A phenylalanine on a strand, flanked by arginines, marked this site on hydroxymyristoyl-ACP dehydratase from Actinomycetes. Nearby lay the start of a helix and a loop bearing further aromatic rings.

Target sequence: MIIDRIVDVESGEYAVALVNVPNTLAVFDTHFPRFPVLPGVLLLDGMGAVARLVARQPLRRQQSIHGARFRHYVRPGDQIRITVHATEVAADAFACRAVAEVTGRKVATVRRLRFELEELR

Starting 74-residue minibinder: GEIVRPSDDPNDFELNLSPPLSEAEARRALRALRELARRGADPPNIIQALSALEAFSRSMSRAEFRRDAEEILR

The predicted pose of the binder on its target:
């Protein structure tokens, strides 16, 4: 997912960003024609994009997900507000909690997103 | 650990994914999501969890996931 606007960033601490869900995403043709909804994997990818704003070092692409709850569907045309708070900043890993909201309603929460750090070269 | 942790409310479940996910783990998670759907979980909540599970599975094909997902959504 592409971040459309950065609302606030405090490096190593938190970030808040806005992600628009375009009506024209091809995934909605197959997911699902009579009930278009944003796949949960893309929502988690968006949370990862915001986590990269908080992290002080590059994160590896692969993430571990703990305590994810999908509370409401996200539709074409929604604007998602994603808030990420760092919970662990270590030499080899970065972890955070994440919340996604649409119009003030939580649509997903993740207790812990964890990434390994990219090797610096 | 538990990939799908249910509760008394079928819509109040946790998803836990640590890659790579084995075929056995993926199939257990699918069975747990099927049970949540049977208990009346909202289809969109199950769909979001299925898409996340599919993305983390290395050993199950997309066709297999789609077939099982369609059964859950009936």
């Amino acid at each position: 997912m592409i971040i459309d606007r950065i609302v606030d960033v405090e490096s190593g601490e938190y970030a808040v960003a806005l992600v628009n869900v375009p009506n024209t995403l091809a995934v909605f043709d197959t997911h699902f024609p009579r009930f278009p909804v944003l796949p949960g994997v893309l929502l988690l990818d968006g949370m990862g994009a915001v986590a990269r704003l908080v992290a002080r070092q590059p994160l590896r692409r692969q993430q571990s997900i703990h305590g994810a709850r999908f509370r409401h569907y996200v539709r074409p045309g929604d604007q998602i507000r994603i808030t990420v708070h760092a919970t662990e900043v270590a030499a080899d890993a970065f972890a955070c909690r994440a919340v996604a909201e649409v119009t003030g309603r939580k649509v997903a929460t993740v207790r812990r997103l964890r990434f390994e750090l990219e090797e610096l070269r | 650990g538990e990939i799908v942790r249910p509760s008394d409310d079928p819509n109040d479940f946790e998803l836990n994914l640590s890659p790579p996910l084995s075929e056995a783990e993926a199939r257990r998670a699918l069975r747990a999501l099927r049970e949540l759907a049977r208990r009346g979980a909202d289809p969109p909540n199950i769909i979001q969890a299925l898409s996340a599970l599919e993305a983390f599975s290395r050993s199950m094909s997309r066709a297999e996931f789609r077939r099982d997902a369609e059964e859950i959504l009936r």

All structures and binding effects here were computed and would need experimental confirmation. Initially, binder residues 15–17 paired with the target strand running from I65 to A68, while binder D12 and E14 formed salt bridges to target R69. The binder's second helix lay across target F32, G40, V41 and F70. Each variant was built on the baseline, the best design so far, and only a variant that improved on it was carried forward.

The S51T, R58P variant was a keeper, predicted to bind better, and became the baseline. Threonine retained serine's contact with target P39 and its hydrogen bonding to the backbone of G40 and V41. Position 58 stayed off the interface, while binder E70 gained contact with target F32. These contacts did not single out a cause.

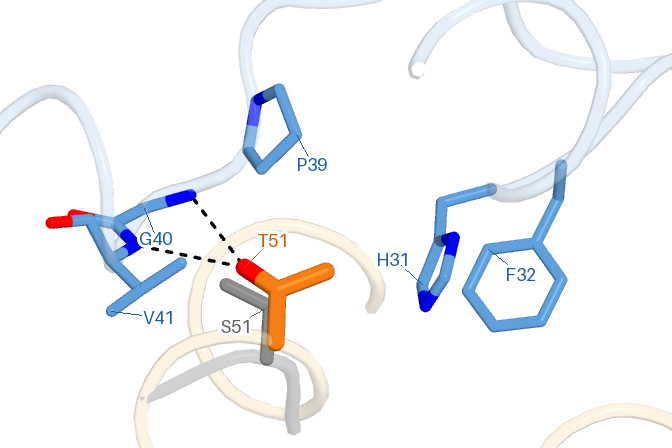
S51T beside target P39, G40 and V41, with the old side chain gray, the new one orange and target residues blue. Only one of the repeated predictions is pictured each time, with dashes for its possible hydrogen bonds; some don't hold up in repeat predictions, and the text doesn't count them.

The predicted affinity conferred by E14I, L17Q, P44E and E70Q trailed the baseline's by a wide margin. No reliable binding pose emerged. Isoleucine could not have replaced E14's salt bridges to target R69 and R111, but the contribution of each mutation was unknown.

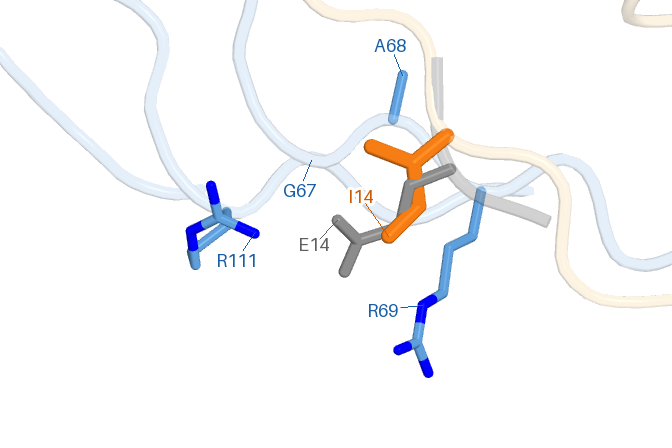
E14I near target G67, R69 and R111.

After A37V, T51S, A52V and S59G, the computed affinity was higher, and this became the baseline. Binder A52 had touched target F70, and the larger valine also reached G40, V41 and L44, plausibly filling hydrophobic space. The restored serine bonded as threonine had, and positions 37 and 59 lay off the interface. No mutation could be credited alone.

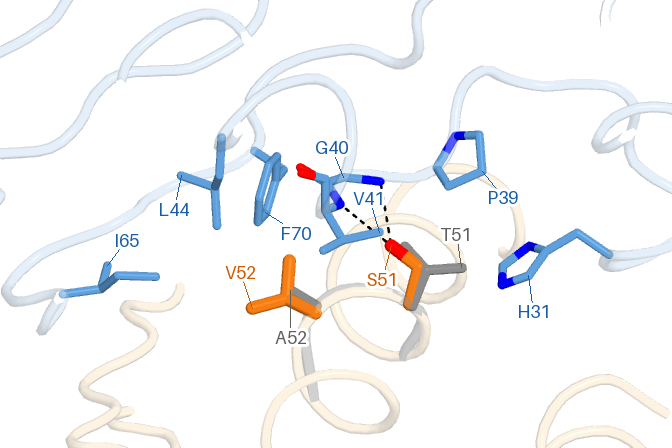
T51S and A52V among target P39, G40, V41, L44 and F70.

R5Y, P44I, V52W and L73K together probably made a much worse binder. Tryptophan extended to target I65, A68 and V110 but left V41, while binder P43 and I47 lost target F35. The bulky ring may have displaced the helix. Positions 44 and 73 kept their partners, and removing R5's positive charge from beside target R111 did not rescue the variant.

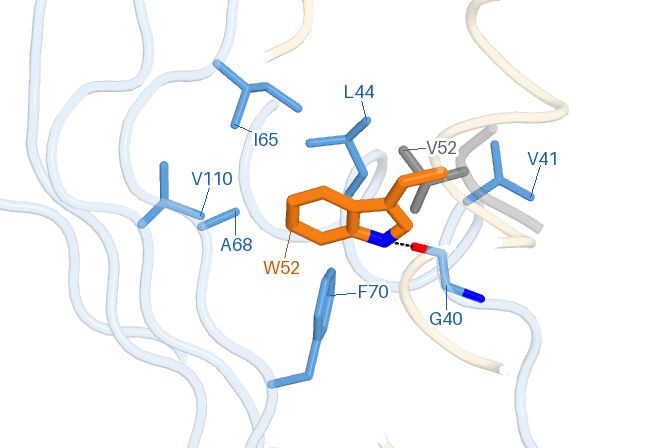
V52W among target G40, L44, I65, A68, F70 and V110.

With A49I and F56I applied, predicted binding was sharply reduced. Isoleucine at 49 turned a glancing contact with target F70 into a firm one, but at 56 it lost the phenylalanine's contact with target I65. The shorter, branched side chain may have lacked the necessary reach.

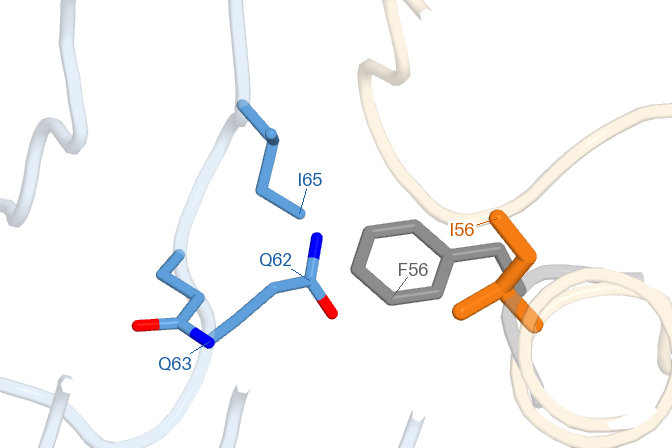
F56I near target Q63 and I65.

The L15F, L73T variant was dropped, being predicted to bind worse. Binder F15 rested against target A68 and F70 and kept the backbone hydrogen bond to A68, but lost the one to G67. The small, polar threonine only grazed target F32, which leucine had covered. Either loss could have mattered.

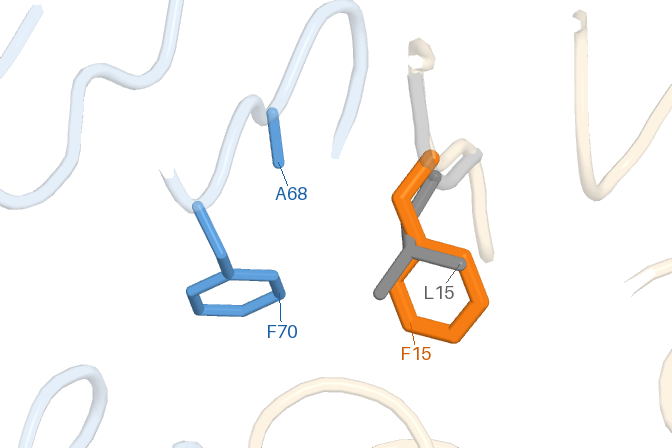
L15F beside target A68 and F70.

The modelled affinity with E14Y, L17F, P19V and R66W fell short of the baseline's. Tyrosine still lay against target G67 and R69 but, being uncharged, gave up the salt bridges. Binder F17 gained side-chain contact with target I65, V19 added a backbone hydrogen bond to target Q63, and W66 remained peripheral. These gains apparently did not offset the losses, which included contact with target F35.

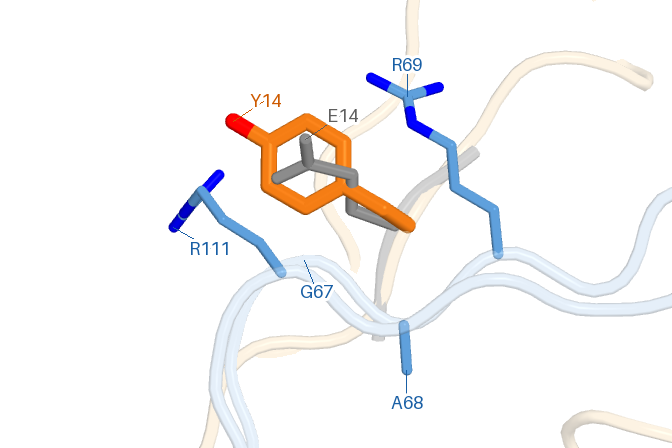
E14Y beside target G67, R69 and R111.

After E14Y and L73Y, the expected affinity was lower. Binder Y73 maintained leucine's contact with target F32, while Y14 again lacked the salt bridges. Two declines sharing E14Y suggested that the charge mattered, although both variants also lost contact with target F35.

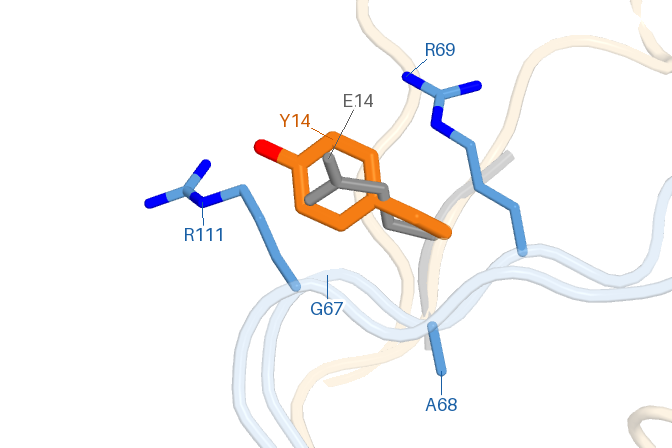
E14Y facing target R69 and R111.

F13M, E14R, S18Q and A69N probably gave a far weaker binder. Arginine at 14 put a positive charge near target R69, R71 and R111, likely turning attraction into repulsion. Binder N69 also lost alanine's contact with target F32. Methionine at 13 stayed marginal, and Q18 settled against target S64.

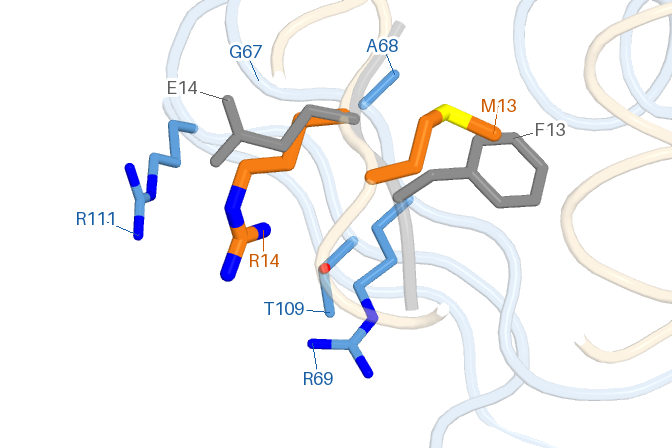
E14R and F13M near target G67, A68, R69 and R111.

With F13M, L17N, A69K and E70D in place, binding was predicted to drop steeply. Asparagine kept the backbone pairing with target I65 and touched that residue, and position 13 changed little. Binder residues 69 and 70 both lost target F32, while P43 and I47 lost F35. Weaker coverage of these rings offered one explanation, and a polar residue beside I65 another.

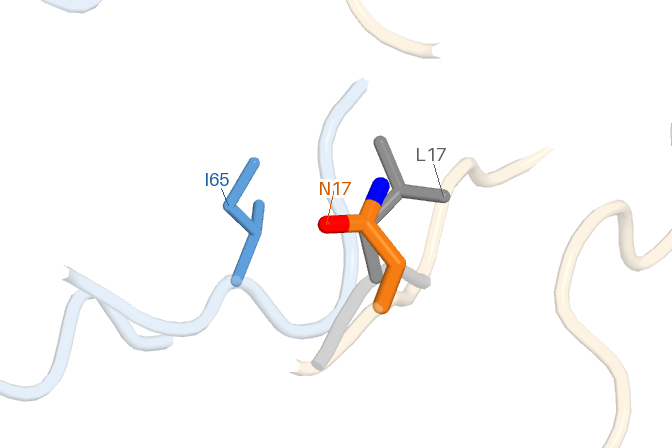
L17N beside target I65.

The N45L, V52A variant was predicted to bind better and was kept as the baseline. Asparagine had only brushed the target, whereas leucine settled against target F70 and H72, a suitable surface for a nonpolar side chain. Alanine kept F70 but gave up G40, V41 and L44, and binder L17 regained side-chain contact with target I65. Valine's extra reach was evidently dispensable here, though the two mutations were not tested apart.

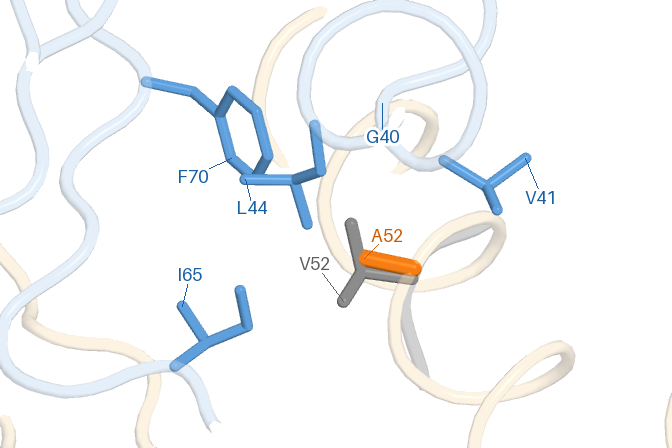
V52A near target G40, V41, L44 and F70.

The affinity computed for L17R with P43H lay far below the baseline's. Arginine preserved the backbone hydrogen bond to target I65 but lost leucine's side-chain contact, and nearby binder P19 came away from target residues 62–64. Histidine lost proline's contact with target F35. The interface thus seemed to loosen at both the strand and the helix.

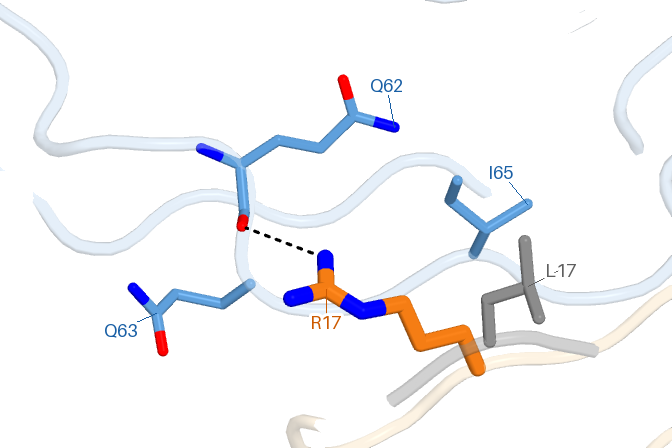
L17R near target Q62, Q63 and I65.

After I47P and A49L, the predicted affinity was much lower. Binder I47 had spanned target F32, F35 and V37, whereas proline reached only F32 and may also have distorted the helix. Leucine gained contact with target F70, but binder Q48 lost it.

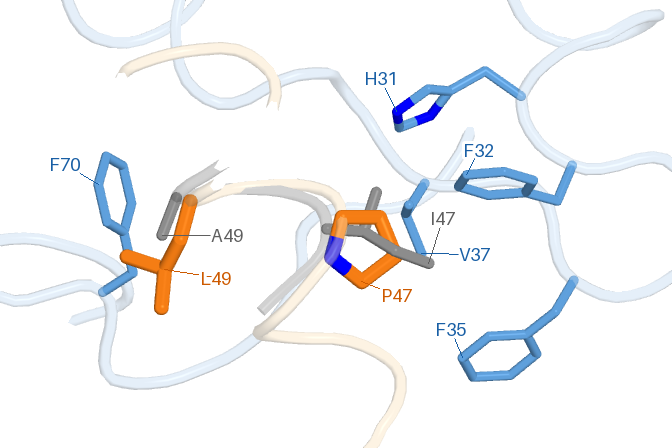
I47P and A49L among target F32, F35, V37 and F70.

N16H with L45P was probably neutral for binding, so the baseline stood. Histidine kept asparagine's hydrogen bond to the backbone of target G67 and added contact with H66. Proline lost target H72 and only skimmed F70. Either the effects cancelled, or leucine's contacts mattered less than they had appeared to.

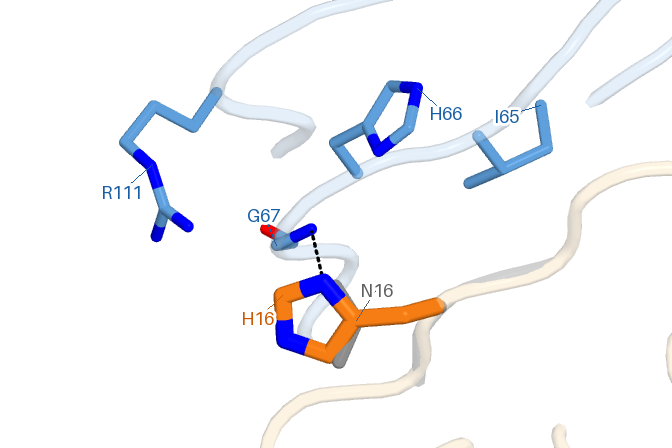
N16H beside target H66 and G67.

With S51D and R66Y applied, modelled binding was greatly reduced. Aspartate gained a hydrogen bond to target H31 and kept the one to G40, but lost V41. Burying a charged group where a hydroxyl had fitted was plausibly costly. Position 66 stayed at the margin of the interface.

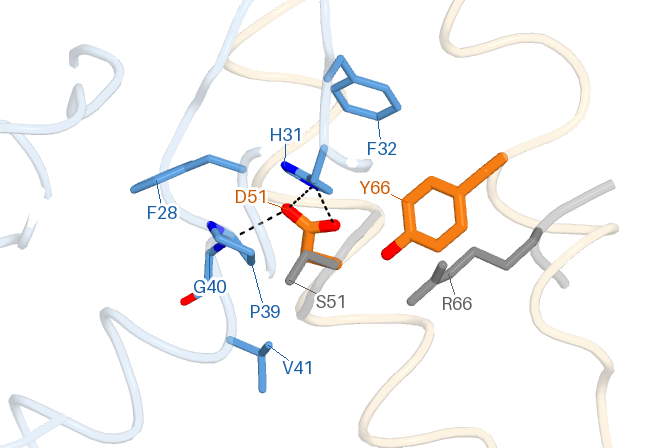
S51D and R66Y near target H31, F32, G40 and V41.

The S18H, S51P variant was discarded, with far worse predicted binding. Proline touched target H31 and P39 but had no hydroxyl to bond with the backbone of G40 and V41, and it may have strained the binder's helix. Position 18 made little contact before or after, leaving S51P the likelier cause.

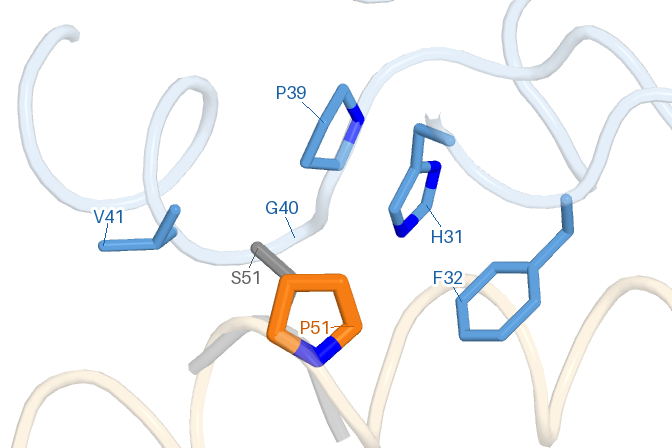
S51P beside target H31, P39, G40 and V41.

The expected affinity with N16V, L45F, Q48I and A49V was far behind the baseline's. Binder F45 spread across target residues 70–73, and V49 met target F70. However, V16 lost the hydrogen bond to target G67, and I48 lost glutamine's bond to the backbone of target L38, although its own backbone bonded to G40. Added hydrophobic contact seemingly could not replace those polar side chains.

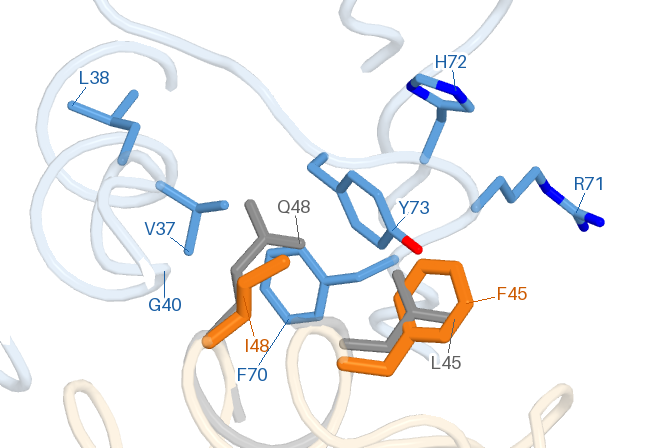
Q48I and L45F near target L38, G40, F70, H72 and Y73.

The best design overall was therefore the N45L, V52A variant. It differed from the start by A37V, N45L, R58P and S59G, and was predicted to bind far better, with a confidently modelled interface. Of those mutations, only N45L contacted the target, so direct contacts may not explain the whole gain.

Final sequence: GEIVRPSDDPNDFELNLSPPLSEAEARRALRALRELVRRGADPPLIIQALSALEAFSPGMSRAEFRRDAEEILR

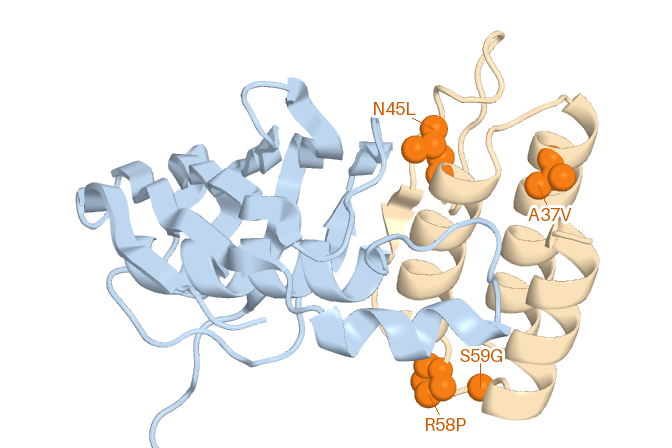
The final complex, with the target pale blue, the binder pale orange and side chains that differ from the start as orange spheres.

Although no variant tested a mutation alone, the predictions favored a recognizable pattern. Along the target's strand, they favored backbone pairing through binder residues 15–17, with leucines at 15 and 17, a hydrogen-bonding side chain at 16, and acidic residues at 12 and 14 facing the target's arginines. In the binder's second helix, they favored serine or threonine at 51 and glutamine at 48 to engage the target backbone from L38 to V41.

Around these polar anchors, the preferred side chains were nonpolar and well fitted: binder P43, I47 and L73 against target F32 and F35, F56 against target I65, alanine or valine at 52, and, less certainly, leucine at 45. The changes to avoid, on these predictions, were losing or reversing the charge at 14, polar residues at 17, proline at 47 or 51, aspartate at 51, larger side chains at 49, and tryptophan at 52.